Reading the interface of a minibinder against a YkgJ family protein

The target is a YkgJ family cysteine cluster protein from Chlamydomonadales, possibly a single domain of it.

Target sequence: MCFDRTTVVKKLPDHSLEPFRVGQGRGVPALVAGRRFHCTMCGKCCTGEGEIWMSPEEALRIARHLNMSLQRFLDTHTKQYSKYKGWRMLKTAEGSSACIFLGSDNKCSVHSVRPSQCSTYPWWPELTHDSEWEWEKANVCEGFDHPEAGALDEEEAARQLREANKMTQQRLLASEVRMSPKVAEWAEDVLLWDEELGYPDGRLPPPPPAPPPPPPAGGARGGVVVDCAA

The site spans helices, loops and a little strand, mixing aromatic, aliphatic and charged side chains. An 84-residue minibinder meets it mainly through its third and fourth helices and the loop between them.

Starting binder: MKRLSFEEISEKFRELLKKEFSEEDVREALKEFLKFFRKQARNKSGTYTVEDLERALRRYIFRQPNDYAEIVYAMFDYAEEVFE

Co-folded model of the target and the binder:
């Protein structure tokens, strides 16, 4: 923040000066309160067309667990995304949509070192809105508010939500692609702010003091030119 | 409340995005996103609202890395325009 009496002409936008709160303006414990979850081991999250991704640190942890070099693990078990600095996606089993680590017993063979995407579900920042929780419950996973769920360990659920949020921020910060204003606004609505990591690059930096005229890009995207590289 | 099929959504995205991105990149980005969207979509009608599309895009952006992030962000920007 700059409140210098001589150089305050370039103040940051107000929202850049305030920690962004998770949607609804609630703290993390309130976002998990009253919810239940019980994994039924159905295997659905380990199958299908969706992708399981890993940070560099998670990939190293799994490679060590498997007693193989990181390079061998990356070559044999993962695919790379060019715009996510060092982030990898797990392969599926040959001829299948199942995660390479899903065993025939519907158990994950690397359960103790699962990527955070798997280990923190359903405690994700984008599921903290009640409407998203209910939609997920109705359409995606039978574990939500499951009759066999015990009392929620709210501190552990909150820890997992913070972890999922941290990993999401790390992945978005690793991207070479700047978020568009609409995406950034939504991310600001739902992400938990972690001062250690800072905010995603698309957290709406101040506009340039004198933005150049829009280029004649011939774009008809609502008549708006979005400069995601700037 | 307007509803569109996957095919209609894909066609509208191709029209909106071709002005900023190559047709090949748009086709590949749509192919990957629609795989994810089909996995997320549970209704049996075969048609979807803008809320369905926006939910899928939000989930895709946060949970699924992809090489077409710029195009995916544009899809989210255009989601309402797809449905008018």
């Amino acid at each position: 923040m700059c409140f210098d009496r001589t150089t305050v002409v370039k103040k940051l936008p107000d929202h850049s000066l305030e920690p962004f709160r998770v949607g609804q303006g609630r703290g993390v414990p309130a976002l998990v309160a009253g919810r239940r979850f019980h994994c039924t081991m159905c295997g659905k999250c380990c199958t299908g067309e969706g992708e399981i991704w890993m940070s560099p640190e998670e990939a190293l942890r799994i490679a060590r667990h498997l007693n193989m070099s990181l390079q061998r693990f990356l070559d044999t078990h993962t695919k790379q995304y060019s715009k996510y600095k060092g982030w990898r996606m797990l392969k599926t089993a040959e001829g299948s949509s199942a995660c390479i680590f899903l065993g025939s017993d519907n158990k994950c063979s690397v359960h103790s070192v699962r990527p955070s995407q798997c280990s923190t579900y359903p405690w994700w920042p984008e599921l903290t809105h009640d409407s998203e929780w209910e939609w997920e419950k109705a359409n995606v996973c039978e574990g939500f508010d499951h009759p066999e769920a015990g009392a929620l360990d709210e501190e552990e659920a909150a820890r997992q939500l913070r972890e999922a949020n941290k990993m999401t921020q790390q992945r978005l910060l690793a991207s070479e692609v700047r978020m568009s204003p609409k995406v950034a606004e939504w991310a600001e609505d739902v992400l938990l702010w972690d001062e250690e990591l800072g905010y995603p690059d698309g957290r709406l930096p101040p506009p340039p003091p004198a933005p150049p005229p829009p280029p004649p890009a011939g774009g008809a995207r609502g008549g708006v030119v979005v400069d995601c590289a700037a | 409340m307007k509803r569109l099929s996957f095919e209609e959504i894909s066609e509208k995205f191709r029209e909106l995005l071709k002005k900023e991105f190559s047709e090949e990149d748009v086709r590949e980005a749509l192919k990957e996103f629609l795989k994810f969207f089909r996995k997320q979509a549970r209704n049996k009608s075969g048609t979807y609202t803008v809320e369905d599309l926006e939910r899928a895009l939000r989930r895709y952006i946060f949970r699924q890395p992809n090489d077409y992030a710029e195009i995916v962000y544009a899809m989210f920007d255009y989601a309402e325009e797809v449905f008018e």

Every structure and binding outcome here is predicted by computation, and none is measured. Each trial alters the working design, meaning the best so far.

Problem. How would Q40S+V50K change the interaction with the target?

Solution. It would strengthen it, by prediction, and both changes are kept. In binder helix 2, Ser40 only grazes target Trp135, as glutamine did, while position 50 in helix 3 makes no lasting contact either way. Binder Arg42 gains a salt bridge to target Glu49 and packing against Trp135 and Val140, though other polar contacts disappear. The benefit may be indirect, and neither change can claim it alone.

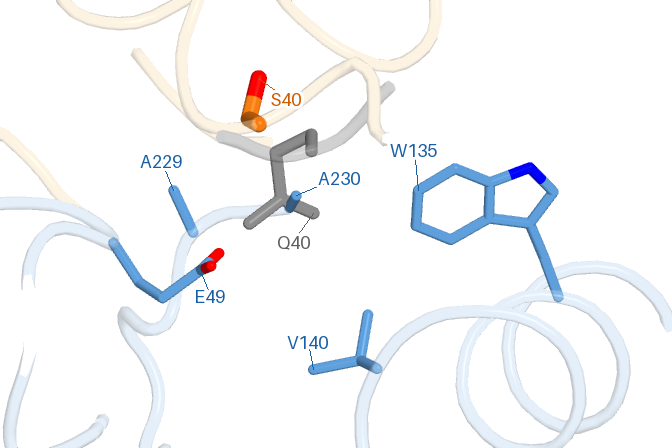
Q40S, with the old side chain gray, the new one orange, and target residues including Glu49, Trp135 and Val140 blue. Throughout, dashed lines are the polar contacts of just the one model drawn; only those that persist from model to model count as bonds in the text.

Problem. Is the S40F variant a stronger binder than the working design?

Solution. Yes, it is predicted to be stronger, and Phe40 stays. Its ring rests against target Trp135, which serine scarcely reached. Burying two aromatic surfaces together plausibly explains the gain.

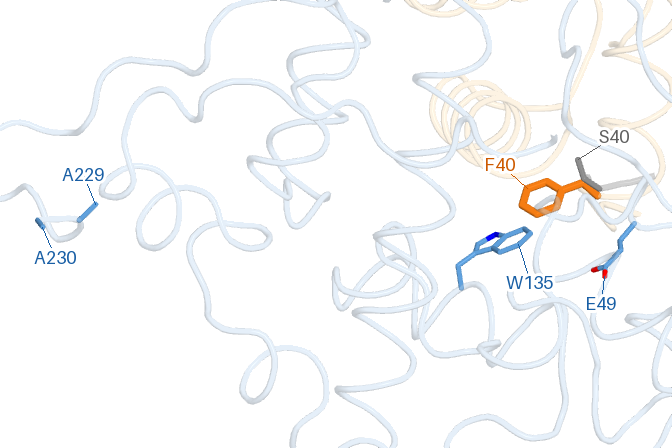
S40F beside target Glu49 and Trp135.

Problem. Would R58I+R63F strengthen how the binder grips the target?

Solution. No, the predicted grip is far weaker, and the pair is dropped. In helix 3, binder Arg58 pairs with target Glu132 and leans on Trp186. Binder Arg63 pairs with target Glu126, lies against Trp124 and hydrogen-bonds to Thr168. Hydrophobic replacements cannot supply those polar bonds, a likely cause, although the variant cannot be placed reliably enough to inspect.

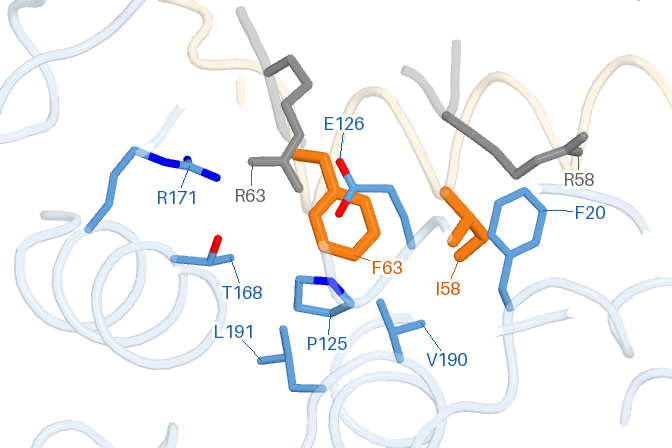
R58I+R63F with target Glu126, Thr168, Arg171 and Val190.

Problem. Is the Q64P variant a weaker or stronger partner for the target?

Solution. Apparently neither, as modelled, so Gln64 remains. This binder loop residue touches target Gly50 and hydrogen-bonds to the Glu51 backbone. Proline instead meets target Trp53, Tyr81, Trp87 and Arg171, with a backbone hydrogen bond to Tyr81. The exchange seems to break even.

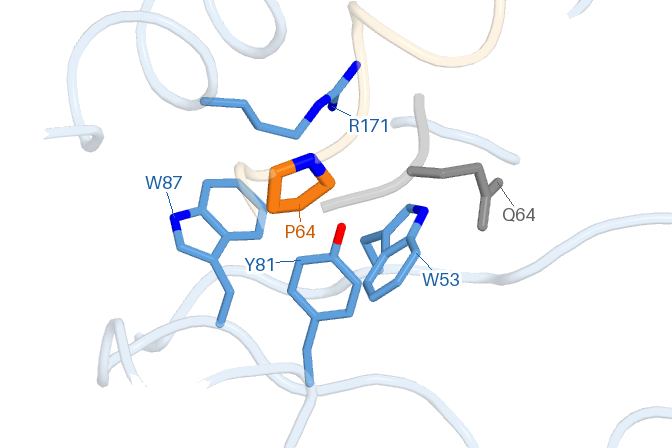
Q64P near target Trp53, Tyr81, Trp87 and Arg171, with the old binder laid onto the new pose.

Problem. If the working design acquires F40V, which direction would binding move?

Solution. Downward, the prediction says, so Phe40 is retained. Valine is hydrophobic but short, and hardly reaches target Trp135. Together with serine, it suggests that this position needs reach and a broad surface.

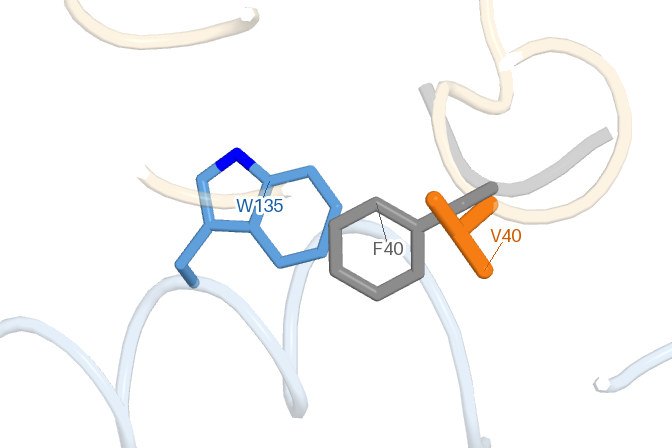
F40V beside target Trp135.

Problem. How would A69P change the interaction?

Solution. It is not expected to change it, and Ala69 stays in helix 4. Proline keeps alanine's contact with target Val177 and adds Lys83 and Tyr84. However, binder Asp67 and Pro65 lose their packing on those two residues, so contact may simply be redistributed.

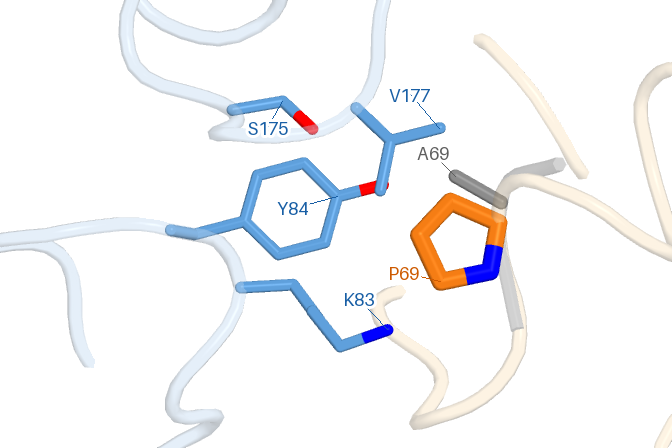
A69P among target Lys83, Tyr84 and Val177.

Problem. Is the R55E+R58F variant a stronger binder than the working design?

Solution. No, it is predicted to be far weaker and is discarded. Both binder arginines form salt bridges with target Glu132, while resting on Trp135 and Trp186 respectively. The variant has no dependable bound arrangement, but removing two positive charges and putting a negative one near that glutamate probably turns attraction into repulsion.

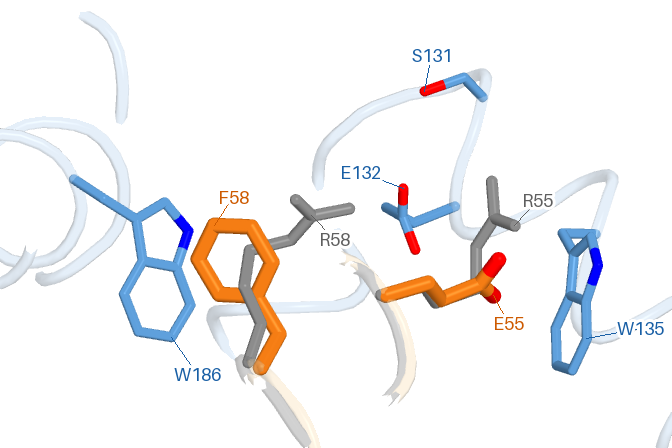
R55E+R58F laid onto the earlier design's pose, near target Glu132, Trp135 and Trp186.

Problem. Would N66T+Y78S tighten the binder's grip?

Solution. No, computed binding stays roughly where it was, and neither change is adopted. Binder loop position 66 only brushes target Tyr84 as asparagine, and Tyr81 and Tyr84 as threonine. Position 78 in helix 4 has no stable partner either way, so little seems to be at stake.

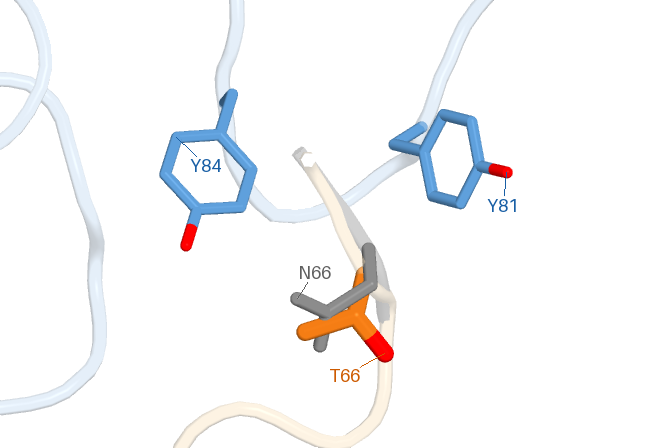
N66T beside target Tyr81 and Tyr84.

Problem. Is the K39T+R63F variant a weaker or stronger partner?

Solution. Much weaker, it appears from the prediction, so it is set aside. In helix 2, Thr39 settles against target Glu49, where lysine only skimmed Gly48. Binder Phe63 loses arginine's bonds to target Glu126 and Thr168, making only glancing contacts, and the binder shifts. Position 63 is the likelier culprit, though this pair cannot prove it.

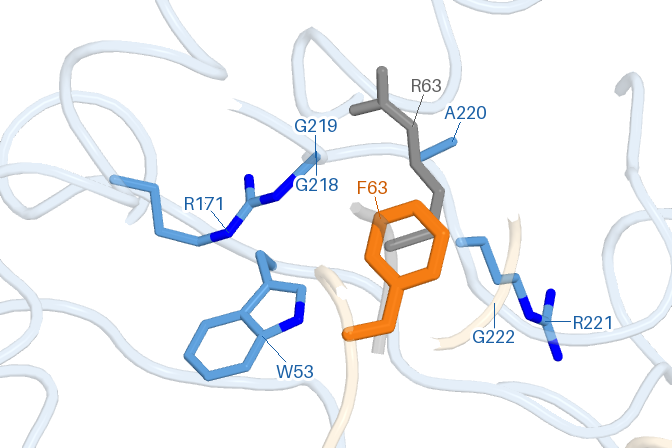
R63F near target Trp53 and Arg171.

Problem. Suppose the working design acquires R63M. Which way would binding move?

Solution. Downward, by prediction, so Arg63 stays. Methionine touches target Gly50 and makes a backbone hydrogen bond to Trp53, but gives up Trp124, Glu126 and Thr168. This lone change suggests that a long, flexible side chain cannot replace arginine's charged, hydrogen-bonding tip.

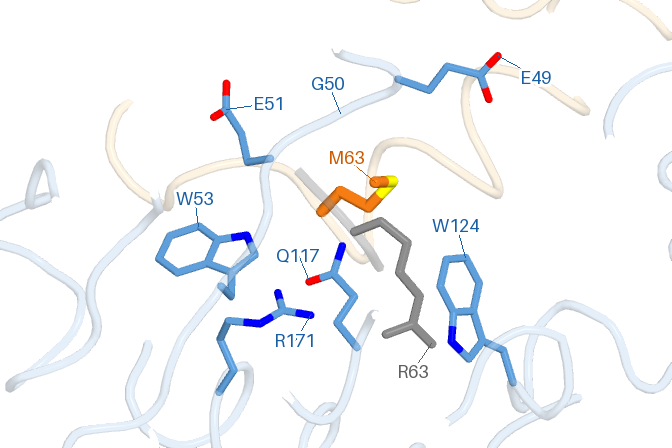
R63M with target Gly50, Trp53 and Trp124.

Problem. How would R58L+D77S change the interaction?

Solution. It is expected to weaken it, and the pair is not kept. Binder Leu58 still contacts target Trp186 but cannot pair with Glu132. In helix 4, Ser77 preserves aspartate's hydrogen bonds to target Ser180 and Lys182 but no longer packs against that lysine. Each change removes a complementary charge, so either could contribute.

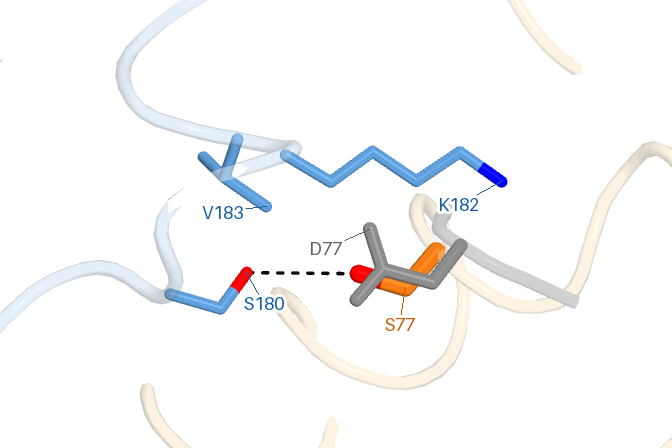
D77S beside target Ser180, Lys182 and Val183.

Problem. Is the R63V variant a stronger binder than the working design?

Solution. No, it is modelled as weaker, and arginine again remains. Binder Val63 offers only a backbone hydrogen bond to target Trp53. As with methionine, binder Gln64 also loses its bond to target Glu51, so Arg63 may help position the neighbouring loop.

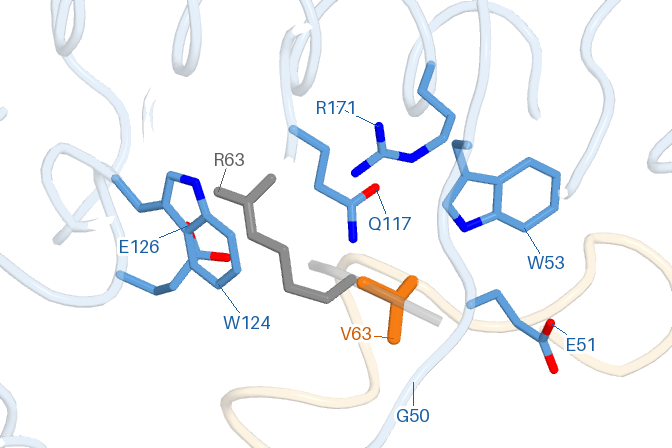
R63V with target Glu51, Trp53, Trp124 and Glu126.

Problem. Would R58K+D67R strengthen the binder's hold?

Solution. No, predicted binding is about the same, and the working design stands. Binder Lys58 keeps the contact with target Trp186 without bridging to Glu132. In the binder loop, Arg67 loses aspartate's hydrogen bond to the target Lys83 backbone. The bridge from position 58 thus seems dispensable here, perhaps because positive charge remains, although the changes could offset each other.

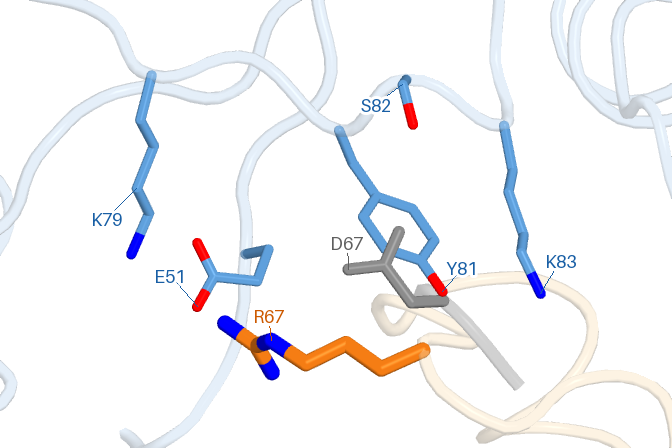
D67R near target Tyr81, Ser82 and Lys83.

Problem. Is the R58F+R63Y variant a weaker or stronger partner?

Solution. Far weaker, as computed, and it is rejected. Binder Phe58 lies against target Glu126, Trp186 and Val190, and binder Tyr63 hydrogen-bonds to that glutamate. Yet both arginine salt bridges vanish and the binder moves. Neutral rings apparently compensate poorly on this acidic surface.

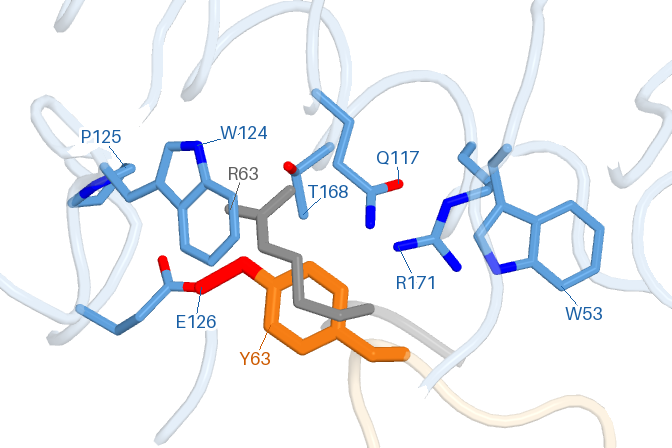
R63Y among target Trp124, Glu126 and Thr168.

Problem. If the working design takes on R59K+I61E, where would binding go?

Solution. Sharply downward, the prediction says, so neither helix 3 change is kept. Binder Lys59 retains arginine's bridge to target Glu136 but trades Trp124 and Glu126 for Trp135 and Glu132. Binder Ile61 sat against target Val183 and Trp186, whereas glutamate leaves Trp186 and hydrogen-bonds to Ser180. The binder shifts, and its Phe62 loses target Val190 and Leu191. Charge in a hydrophobic patch is a plausible cause, but neither change is tested alone.

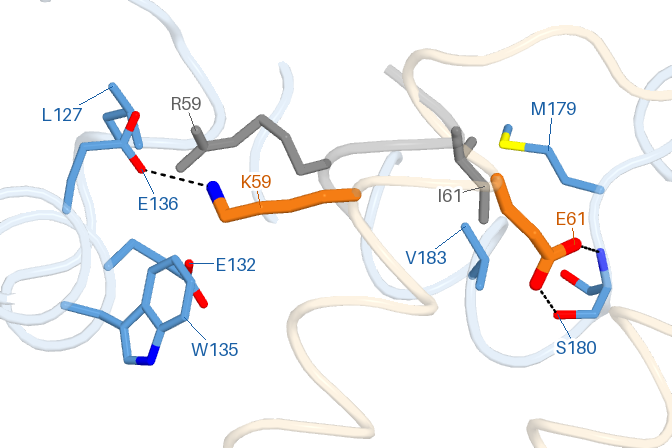
R59K+I61E with target Glu132, Trp135, Glu136, Ser180 and Val183.

The best design overall comes from the second trial. It carries Q40F+V50K relative to the start and is predicted to bind far better, with a confidently modelled interface.

Final binder: MKRLSFEEISEKFRELLKKEFSEEDVREALKEFLKFFRKFARNKSGTYTKEDLERALRRYIFRQPNDYAEIVYAMFDYAEEVFE

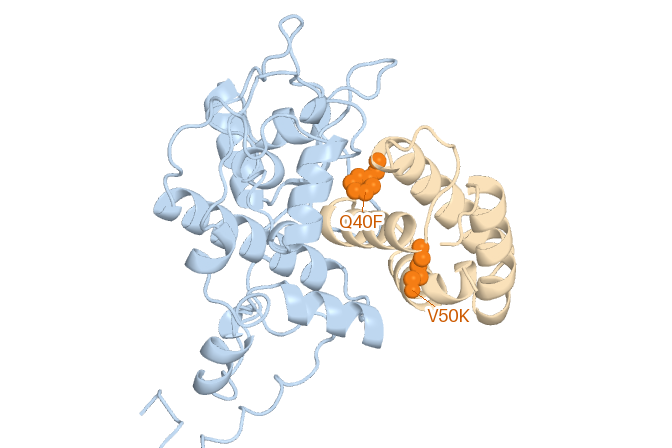
The final complex, with the target pale blue, the binder pale orange, and side chains that differ from the start as orange spheres.

What does this target want? The predictions favor a large aromatic side chain at binder position 40, against target Trp135, and a positive face on helix 3, where Arg55, Arg58, Arg59 and Arg63 meet target Glu126, Glu132 and Glu136. The evidence for arginine is clearest at 63, while lysine may serve at 58.

The favored design also sets hydrophobic binder residues Ile61, Phe62, Tyr73 and Phe76 against the patch around target Val183 and Trp186, with binder Asp77 hydrogen-bonding alongside, though those three aromatic residues are never varied. The changes tried in and beside the connecting loop bring no predicted gain. The predictions argue against shrinking Phe40, replacing the helix 3 arginines with neutral or acidic residues and, less certainly, placing a charge at position 61.